# Side-chain swaps in an antibody Fv designed against an ArnR1-like winged helix-turn-helix protein

Target, an ArnR1-like winged helix-turn-helix domain-containing protein from Methanosarcinaceae: MIHLGGINIKRRSKTDIAEEILKVAMNGANKTHIVNEANINFNIASRYLEMLNEKELIKHENGFFITTDKGKIFHGIAKELKL

Starting Fv: VH: EVQLVESGGGLVQPGGSLRLSCAASGFTLSDYEMNWVRQAPGKGLEWVGEIDAGTPTPTTHYAESVKGRFTISRDDSKNSLYLQMNSLKTEDTAVYYCARDDMPTSSDSDSDDGDVPWGQGTTVTVSS VL: DIVMTQTPLSLSVTPGQPASISCKSSQSLSKLNVFGFLNWVLQKPGQSPQRLIYEASNRASGVPDRFSGSGSGTDFTLKISRVEAEDVGVYYCMQDDSLWTFGQGTKLEIK

Predicted structure:
């Protein structure tokens, strides 16, 4: 819950960060876009992208990362559970 | 090649203060979340706190048992992590470790000495 | 906070025999069975802790294949197919999805 005069900064879990990366890459994103939009650094992003690729949730083509159909399903289910 | 080395432990009286250091080599410390973990004599591992990656104002989180007494900080120019311990109690007696929060992968360059090791630890004894 | 509960707290095993250690978390660590940020850590006598298993089932570099991790959700297991003398120490499960929490530890001894 965010107050108008202040912001509660909630620590993101590793799962939360992975979900944010999948969201950013839904329509394709390069690593720089992922770093900026998910608010992480390049080294952390590289590790997440490798893990997500190994799980077949994201794919890497010609410098772009694109969330796979499996990744979209995962993200969609995770969004519903947060409701 | 990746190393974490803790130092600054010692004997201190209750109510005293001590500052522990953790020197990192082989990686940029500010790129990772870093943790302090302690182990009292004959006891298990207990998480103490963490400092988030990034600069200039990383957030920190602490175990309830140390909140308000301990402060985690980082000096990026020295690639070093610190634990400032104030108002020490006898129950703070422990070996203190620093550890990197990691996301290992199958293609990780862990041939650089495997997974990121824990440090060797530094002993803090709080006694009259 | 996520509470991690290990059983048993102590094991005495004849060399060459299997061993199994259970770890239960108070909250699911496997969101939709995709992620499992659960680690197994060994502390050998007089040494610093070292990671054996990450992400529930992946062996860390240099860890013998007689060690295996399994499980998801709230129930995780570390198995040693054939215990050797070098395996003595205290085994901790630990979650690193959020702020770290450790199990109580399981001391493994050779009978």
């Amino acid at each position: 819950m965010i107050h108008l005069g202040g912001i509660n900064i909630k620590r993101r879990s590793k799962t939360d960060i992975a979900e944010e990366i999948l969201k950013v890459a839904m329509n394709g994103a390069n690593k720089t876009h992922i770093v900026n939009e998910a608010n992480i650094n390049f080294n952390i992003a590289s590790r997440y992208l490798e893990m997500l690729n190994e799980k077949e949730l994201i794919k890497h083509e010609n410098g772009f990362f694109i969330t796979t159909d499996k990744g979209k399903i995962f993200h969609g289910i995770a969004k519903e559970l947060k409701l | 090649e990746v190393q974490l080395v803790e130092s600054g432990g010692g004997l201190v009286q209750p109510g005293g203060s001590l500052r522990l250091s953790c020197a990192a080599s082989g990686f940029t410390l500010s790129d990772y979340e870093m943790n302090w973990v302690r182990q009292a004599p004959g006891k298990g591992l207990e998480w103490v706190g963490e400092i988030d990656a990034g600069t200039p104002t990383p957030t920190t989180h602490y175990a309830e048992s140390v909140k308000g007494r301990f402060t985690i900080s980082r000096d990026d120019s020295k690639n070093s992590l610190y634990l400032q311990m104030n108002s020490l109690k006898t129950e703070d007696t422990a070996v203190y470790y620093c550890a990197r929060d990691d996301m290992p992968t199958s293609s990780d360059s862990d041939s650089d000495d495997g997974d990121v090791p824990w440090g060797q630890g530094t002993t803090v004894t709080v006694s009259s | 906070d996520i509470v991690m509960t290990q059983t048993p707290l102590s094991l005495s095993v004849t060399p060459g025999q299997p061993a199994s250690i259970s770890c239960k978390s108070s909250q699911s660590l496997s969101k939709l069975n995709v992620f499992g940020f659960l680690n197994w850590v060994l502390q050998k006598p007089g040494q610093s802790p070292q990671r054996l298993i990450y992400e529930a089932s992946n062996r860390a570099s240099g860890v013998p294949d007689r060690f295996s991790g399994s499980g998801s959700g709230t129930d995780f297991t570390l198995k040693i197919s054939r215990v050797e003398a070098e395996d003595v120490g205290v085994y901790y499960c630990m979650q690193d999805d959020s702020l770290w929490t450790f199990g109580q530890g399981t001391k493994l001894e050779i009978k």

The site comprised a basic stretch from Arg11 to Lys14, a helix bearing Arg47, Met51 and Lys55, and a hydrophobic patch around Leu57 and Phe74. Target residues are unprefixed, while H: and L: mark the Fv's heavy and light chains, each numbered sequentially. All structures and outcomes were computed by a predictive model, not measured, and real binding may differ. Each step applied swaps to the template, the best design up to that point.

## Light-chain loops and CDR-H3

Step 1 introduced L:D97N in CDR-L3, where the aspartate hydrogen-bonded to the backbone of Lys14 and Thr15 and to the Thr15 side chain. The predicted effect was strongly negative. The Fv could not be placed reliably, so no contacts explained the drop, although losing a negative charge near the basic stretch may have mattered in this background.

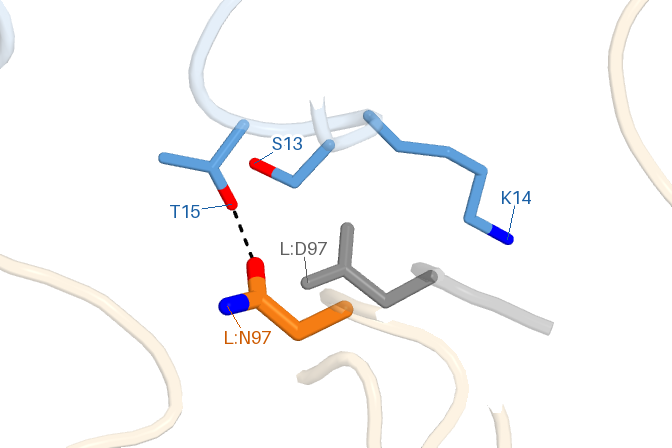
L:D97N beside Ser13, Lys14 and Thr15, with the old side chain in gray, the new one in orange and target residues in blue. Only one of the repeated predictions is pictured each time, with dashes for its possible hydrogen bonds; the description keeps to bonds found in a majority of the models.

Step 2 paired L:V34W with L:E55K. The valine lay against Leu57 and Phe74, and the glutamate formed a salt bridge with Lys55. The variant ranked lower, and its binding geometry was uncertain. Either a lysine facing Lys55 or the bulk of tryptophan could have been responsible.

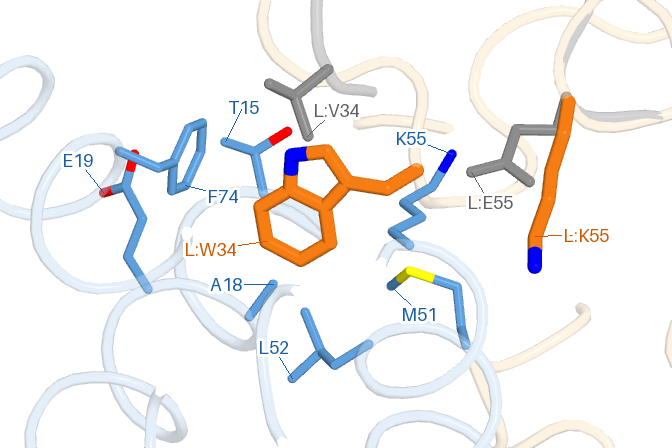
L:V34W and L:E55K near Met51, Lys55 and Phe74, with the variant laid onto the template's pose.

Step 3 made H:R100E and H:S106W in CDR-H3. The arginine sat near the like-charged Arg47, and the serine grazed Glu54. The pair was predicted to be deleterious. H:Glu100 formed a salt bridge with Arg47 and H:Trp106 rested on Ser46 and Arg47, but H:Asp102 lost its backbone hydrogen bond to Lys14. The new contacts may have come at the cost of a favorable loop conformation.

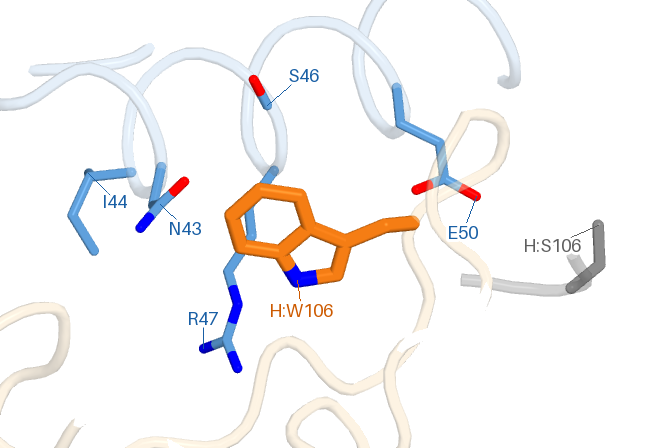
H:S106W near Ser46, Arg47 and Glu50, with the old binder laid onto the new pose.

Step 4 combined H:M103I and L:S98E. The methionine nestled among Lys14, Arg47, Tyr48 and Met51, while the serine made marginal contact with Arg11. This design ranked higher and became the template. H:Ile103 kept the same neighbors and added a backbone hydrogen bond to Arg47, while L:Glu98 only skirted Arg11 and Ser13. Elsewhere, L:Phe37 reached Met51 and L:Lys31 lost its salt bridge to Glu19. The β-branched isoleucine may have steadied the loop, or the glutamate may have complemented the basic stretch.

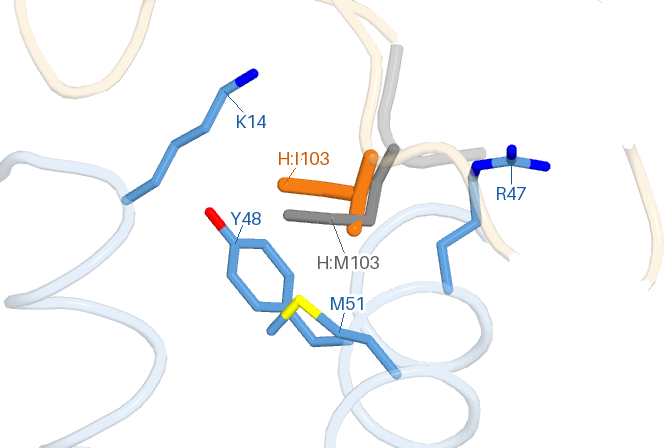
H:M103I among Lys14, Arg47, Tyr48 and Met51.

## CDR-L1 and the Arg47–Met51 helix

Step 5 tested L:L32I and L:F37Y. The leucine contacted Phe74 and Ile77, and the phenylalanine contacted Lys14 and Met51. The result was expected to be a weaker binder. L:Ile32 retained its partners, whereas L:Tyr37 touched Lys14 and Thr15 but no longer Met51. The added hydroxyl may have shifted the ring, though neither swap was tested alone.

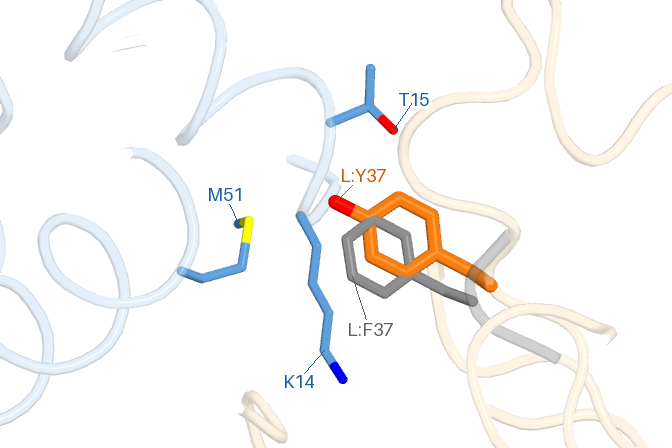
L:F37Y beside Lys14, Thr15 and Met51.

Step 6 brought together H:T105S, L:F35L and L:D97N. The threonine hydrogen-bonded to Glu50 and touched Met51; the phenylalanine lay among Ala18, Met51, Leu52, Lys55, Leu57 and Phe74; and the aspartate held Lys14 and Thr15. The predicted effect was positive, and all three swaps were carried forward.

H:Ser105 kept the bond to Glu50, L:Leu35 covered Met51, Leu57 and Phe74, and L:Asn97 preserved the aspartate's hydrogen bonds. CDR-H3 exchanged several polar contacts, gaining links from H:Asp110 to target Lys31 and from H:Asp112 to Asn43. The smaller side chains may have let the loops settle differently. L:D97N had ranked far lower on its own in step 1, so its effect apparently depended on the surrounding sequence.

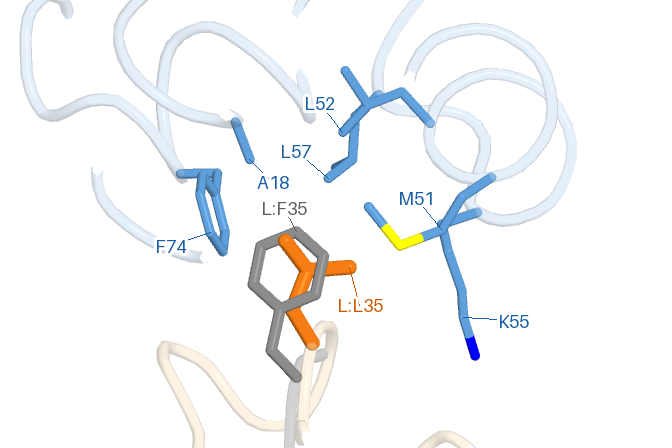
L:F35L amid Ala18, Met51, Leu52, Lys55, Leu57 and Phe74.

Step 7 applied H:P104V, H:S106Y and H:G114T. The proline brushed Arg47, the serine brushed Glu50 and Glu54, and the glycine backbone hydrogen-bonded to Arg47. The variant ranked below the template. H:Val104 and H:Thr114 scarcely reached Arg47, H:Tyr106 found no lasting partner, and the links to target Lys31 and Asn43 disappeared. Proline and glycine have unusual backbone preferences, so replacing them may have reshaped the loop.

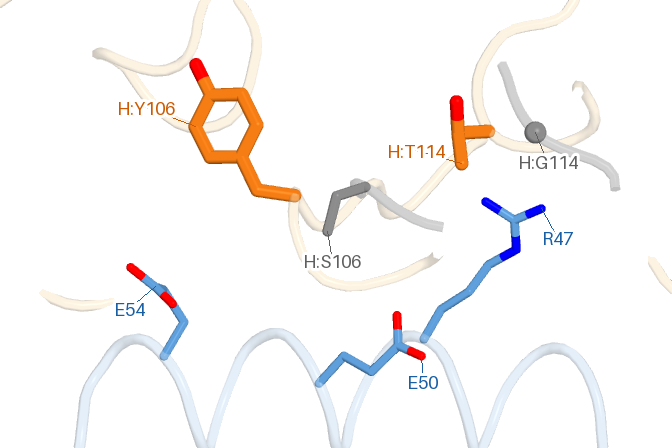
H:S106Y and H:G114T near Arg47, Glu50 and Glu54.

## Around Arg11 and Lys14

Step 8 was the single swap H:E33R, at a CDR-H1 glutamate salt-bridged to Arg11. It was predicted to be beneficial and entered the template. H:Arg33 lay against Arg11 despite their like charges and hydrogen-bonded to the Arg12 backbone. This packing and bonding apparently outweighed the loss of Arg11 salt bridges from both H:Glu33 and H:Asp52, perhaps because H:Glu50 still offset the charge.

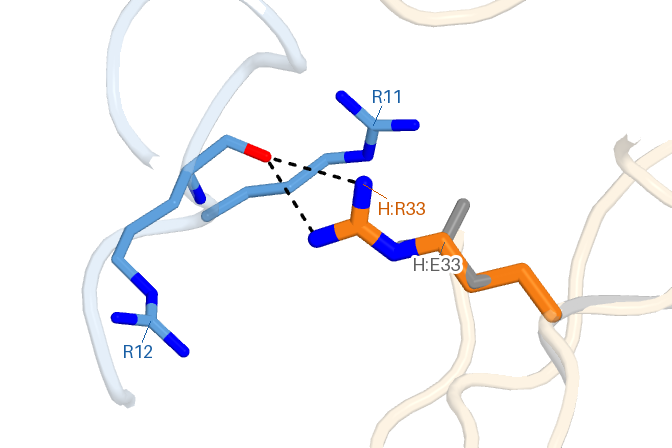
H:E33R beside Arg11 and Arg12, with the old binder laid onto the new pose.

Step 9 comprised H:R33G, H:D52N and H:D108H. The arginine engaged Arg11 and Arg12, H:Asp52 had no stable target partner, and H:Asp108 grazed target Glu50. The predicted effect was negative. H:Gly33 made no consistent contact, and the other new residues remained peripheral. Loss of the arginine's interactions was a plausible cause, though not an isolated one.

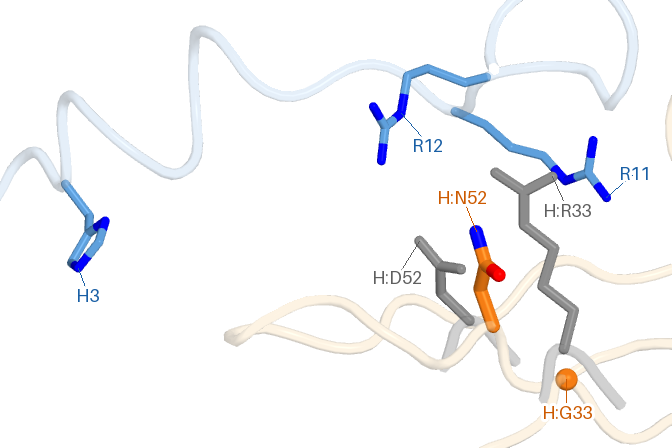
H:R33G and H:D52N near His3, Arg11 and Arg12.

Step 10 introduced H:S107T, H:D110L and L:D96Y. The serine lightly touched Glu50 and Glu54, H:Asp110 by now lacked a steady contact, and L:Asp96 formed a salt bridge with Lys14. This design ranked far lower, and no dependable complex emerged. Replacing a charge partner of Lys14 with a bulky ring was the likeliest cause, although the CDR-H3 swaps may have contributed.

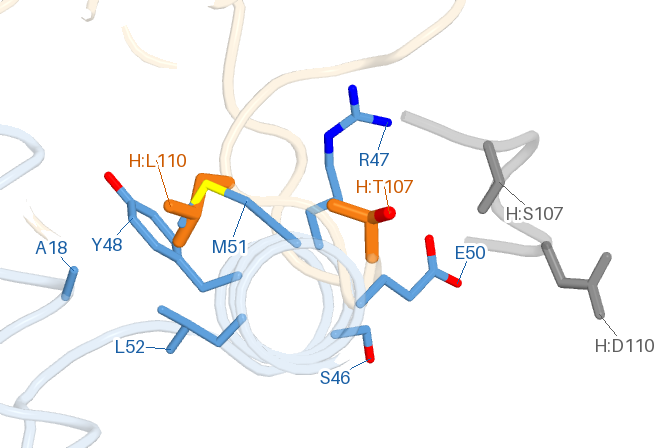
H:S107T and H:D110L near Arg47, Glu50 and Met51, with the variant laid onto the template's pose.

## The hydrophobic patch and CDR-L3

Step 11 made H:P104S, L:V34L and L:E98M. The proline rested on Met51, the valine rested on Lys55 and Leu57, and the glutamate skirted Arg11 and Ser13. A much weaker binder was expected. The Fv shifted on the target: H:Ser104 met Asn41, L:Leu34 met Phe74, and the L:Met98 backbone bonded to Arg11, while H:Asp31 lost its hydrogen bonds to Asn41 and Asn43. Removing the proline may have loosened CDR-H3, but the shift could not be assigned to one swap.

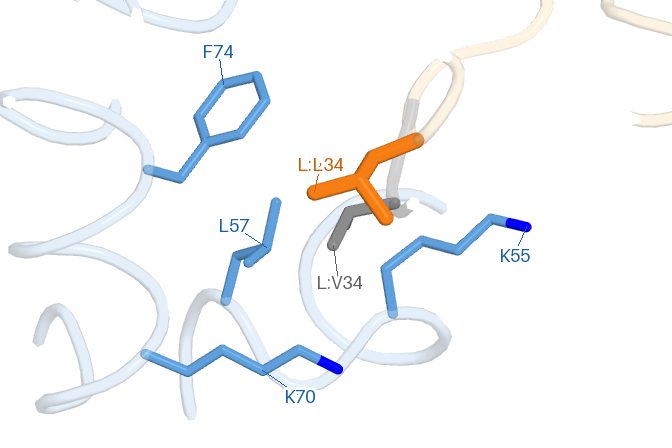
L:V34L with Lys55, Leu57, Lys70 and Phe74.

Step 12 paired H:T57S, at a threonine just within reach of Gly6, with L:V34I, at the valine on Lys55 and Leu57. The pair was predicted to be roughly neutral, and the template was kept. H:Ser57 had no persistent contact, while L:Ile34 extended to Lys70 and Phe74 and made a backbone hydrogen bond to Lys55. Loss of the bond between H:Ile103 and Arg47 may have offset these gains.

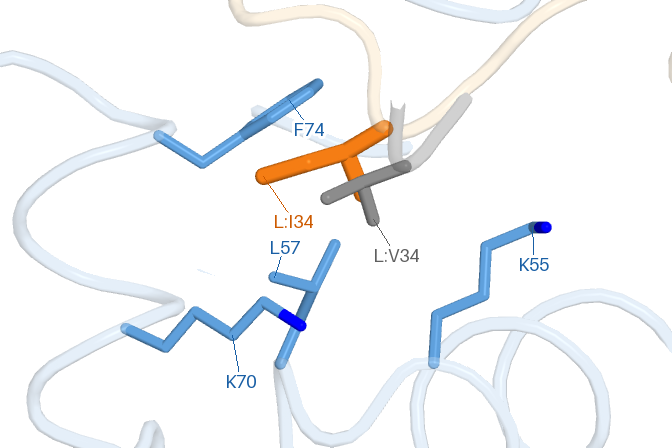
L:V34I with Lys55, Leu57, Lys70 and Phe74.

Step 13 tested L:N97L alone, replacing the asparagine that hydrogen-bonded to Lys14 and Thr15. The swap was predicted to be deleterious. Leucine made only glancing contacts there, and those hydrogen bonds were gone. Exposed backbone groups near the start of a helix favor polar partners, which probably explained why a nonpolar residue of similar size fell short.

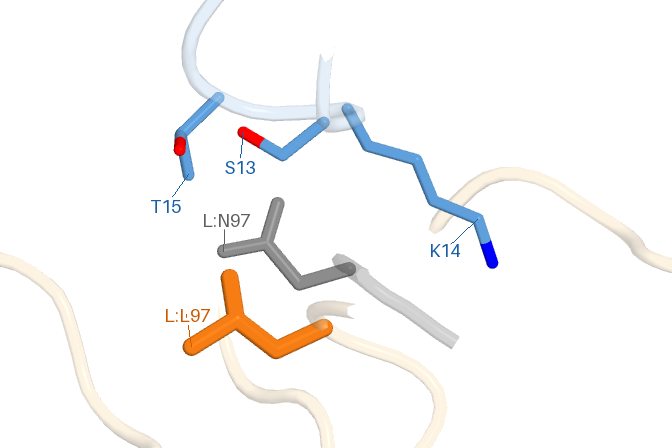
L:N97L beside Ser13, Lys14 and Thr15.

## The Arg11 partners and light-chain contacts

Step 14 combined H:R33D, L:K31E and L:L35Y. The arginine engaged Arg11 and Arg12, the lysine lay along Phe74 and Ala78, and the leucine covered Met51, Leu57 and Phe74. The variant ranked lower. H:Asp33 and H:Asp52 formed salt bridges with Arg11, L:Glu31 had no stable contact, and L:Tyr35 reached Thr15, Ala18 and Glu19 but left Phe74. The salt bridges seemingly did not make up for the lost arginine contacts and reduced coverage of Phe74.

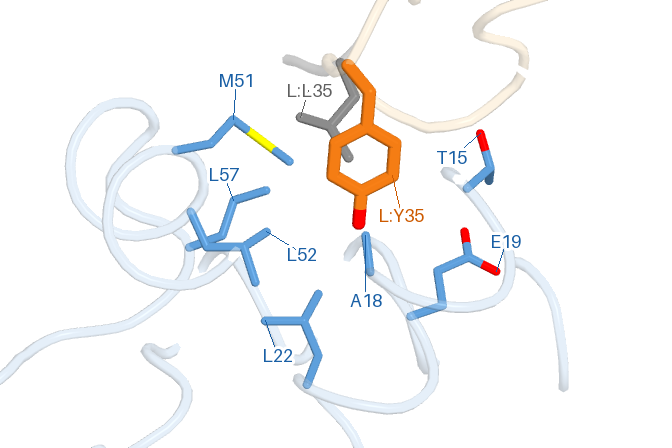
L:L35Y among Thr15, Ala18, Glu19, Met51, Leu52 and Leu57.

Step 15 applied H:E50Q, H:D110G and L:L35Y. H:Glu50 lay against Arg11 in a salt bridge, H:Asp110 had no regular partner, and L:Leu35 occupied the hydrophobic patch. The predicted effect was strongly negative, and the Fv's placement was unresolved. Neutralizing H:Glu50 may have left Arg11 and H:Arg33 repelling each other, though the glycine or tyrosine could also have been costly.

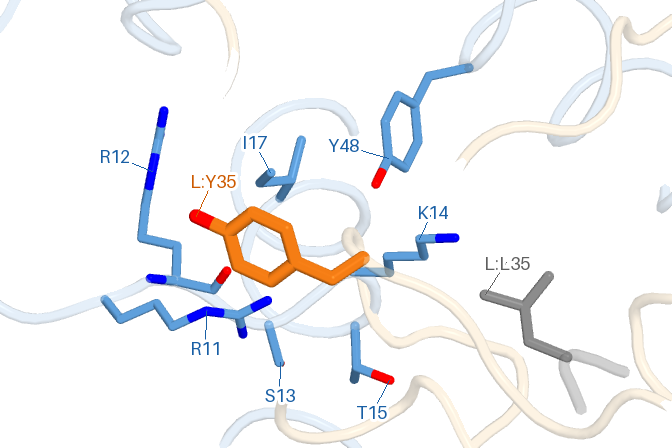
L:L35Y with Arg11 to Thr15, Ile17 and Tyr48, the variant laid onto the template's pose.

Step 16 made H:E50W and L:E98P, at the glutamate paired with Arg11 and the glutamate bordering Arg11 and Ser13, respectively. These swaps were predicted to be highly deleterious. With no trustworthy pose, the cause remained open: tryptophan removed a countercharge and added bulk, while proline may have distorted the backbone next to L:Asn97.

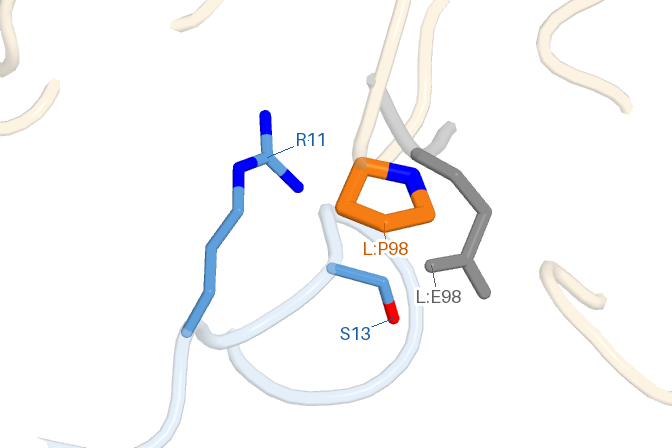
L:E98P near Arg11 and Ser13, with the variant laid onto the template's pose.

## The interface as a whole

The best design was the template from step 8, which ranked far higher than the start and had a confidently predicted interface. It carried H:E33R, H:M103I, H:T105S, L:F35L, L:D97N and L:S98E.

Final Fv: VH: EVQLVESGGGLVQPGGSLRLSCAASGFTLSDYRMNWVRQAPGKGLEWVGEIDAGTPTPTTHYAESVKGRFTISRDDSKNSLYLQMNSLKTEDTAVYYCARDDIPSSSDSDSDDGDVPWGQGTTVTVSS VL: DIVMTQTPLSLSVTPGQPASISCKSSQSLSKLNVLGFLNWVLQKPGQSPQRLIYEASNRASGVPDRFSGSGSGTDFTLKISRVEAEDVGVYYCMQDNELWTFGQGTKLEIK

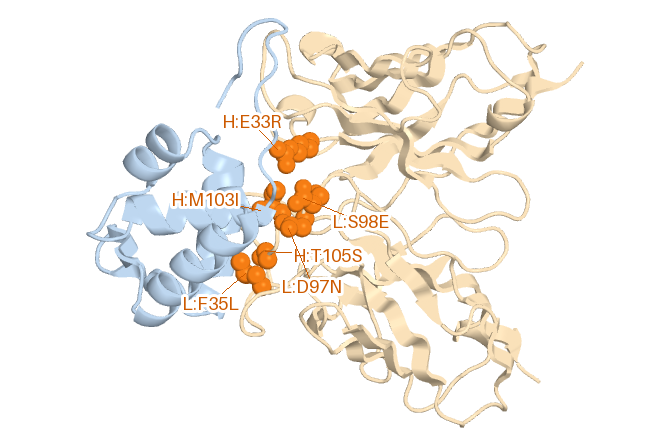
The final complex, with the target in pale blue, the binder in pale orange and side chains that differ from the start as orange spheres.

At the basic stretch, the predictions favored designs with acidic H:Asp101 and L:Asp96 around Lys14, a small polar residue such as L:Asn97 at the Lys14–Thr15 backbone, and H:Glu50 with the long H:Arg33 at Arg11. Along the helix, they favored nonpolar H:Ile103 and H:Pro104 against Arg47, Tyr48 and Met51, with L:Phe37 alongside and L:Glu55 paired with Lys55. The hydrophobic patch was best served by modest aliphatic side chains: L:Leu35 beside L:Val34 or L:Ile34.

The predictions disfavored leucine in place of L:Asn97. They also disfavored combinations that removed H:Glu50, L:Glu55 or L:Asp96, replaced the CDR-H3 proline or glycine, or introduced tryptophan or tyrosine, although those swaps were never tested singly. Additional salt bridges or wider contact did not reliably raise a design's rank.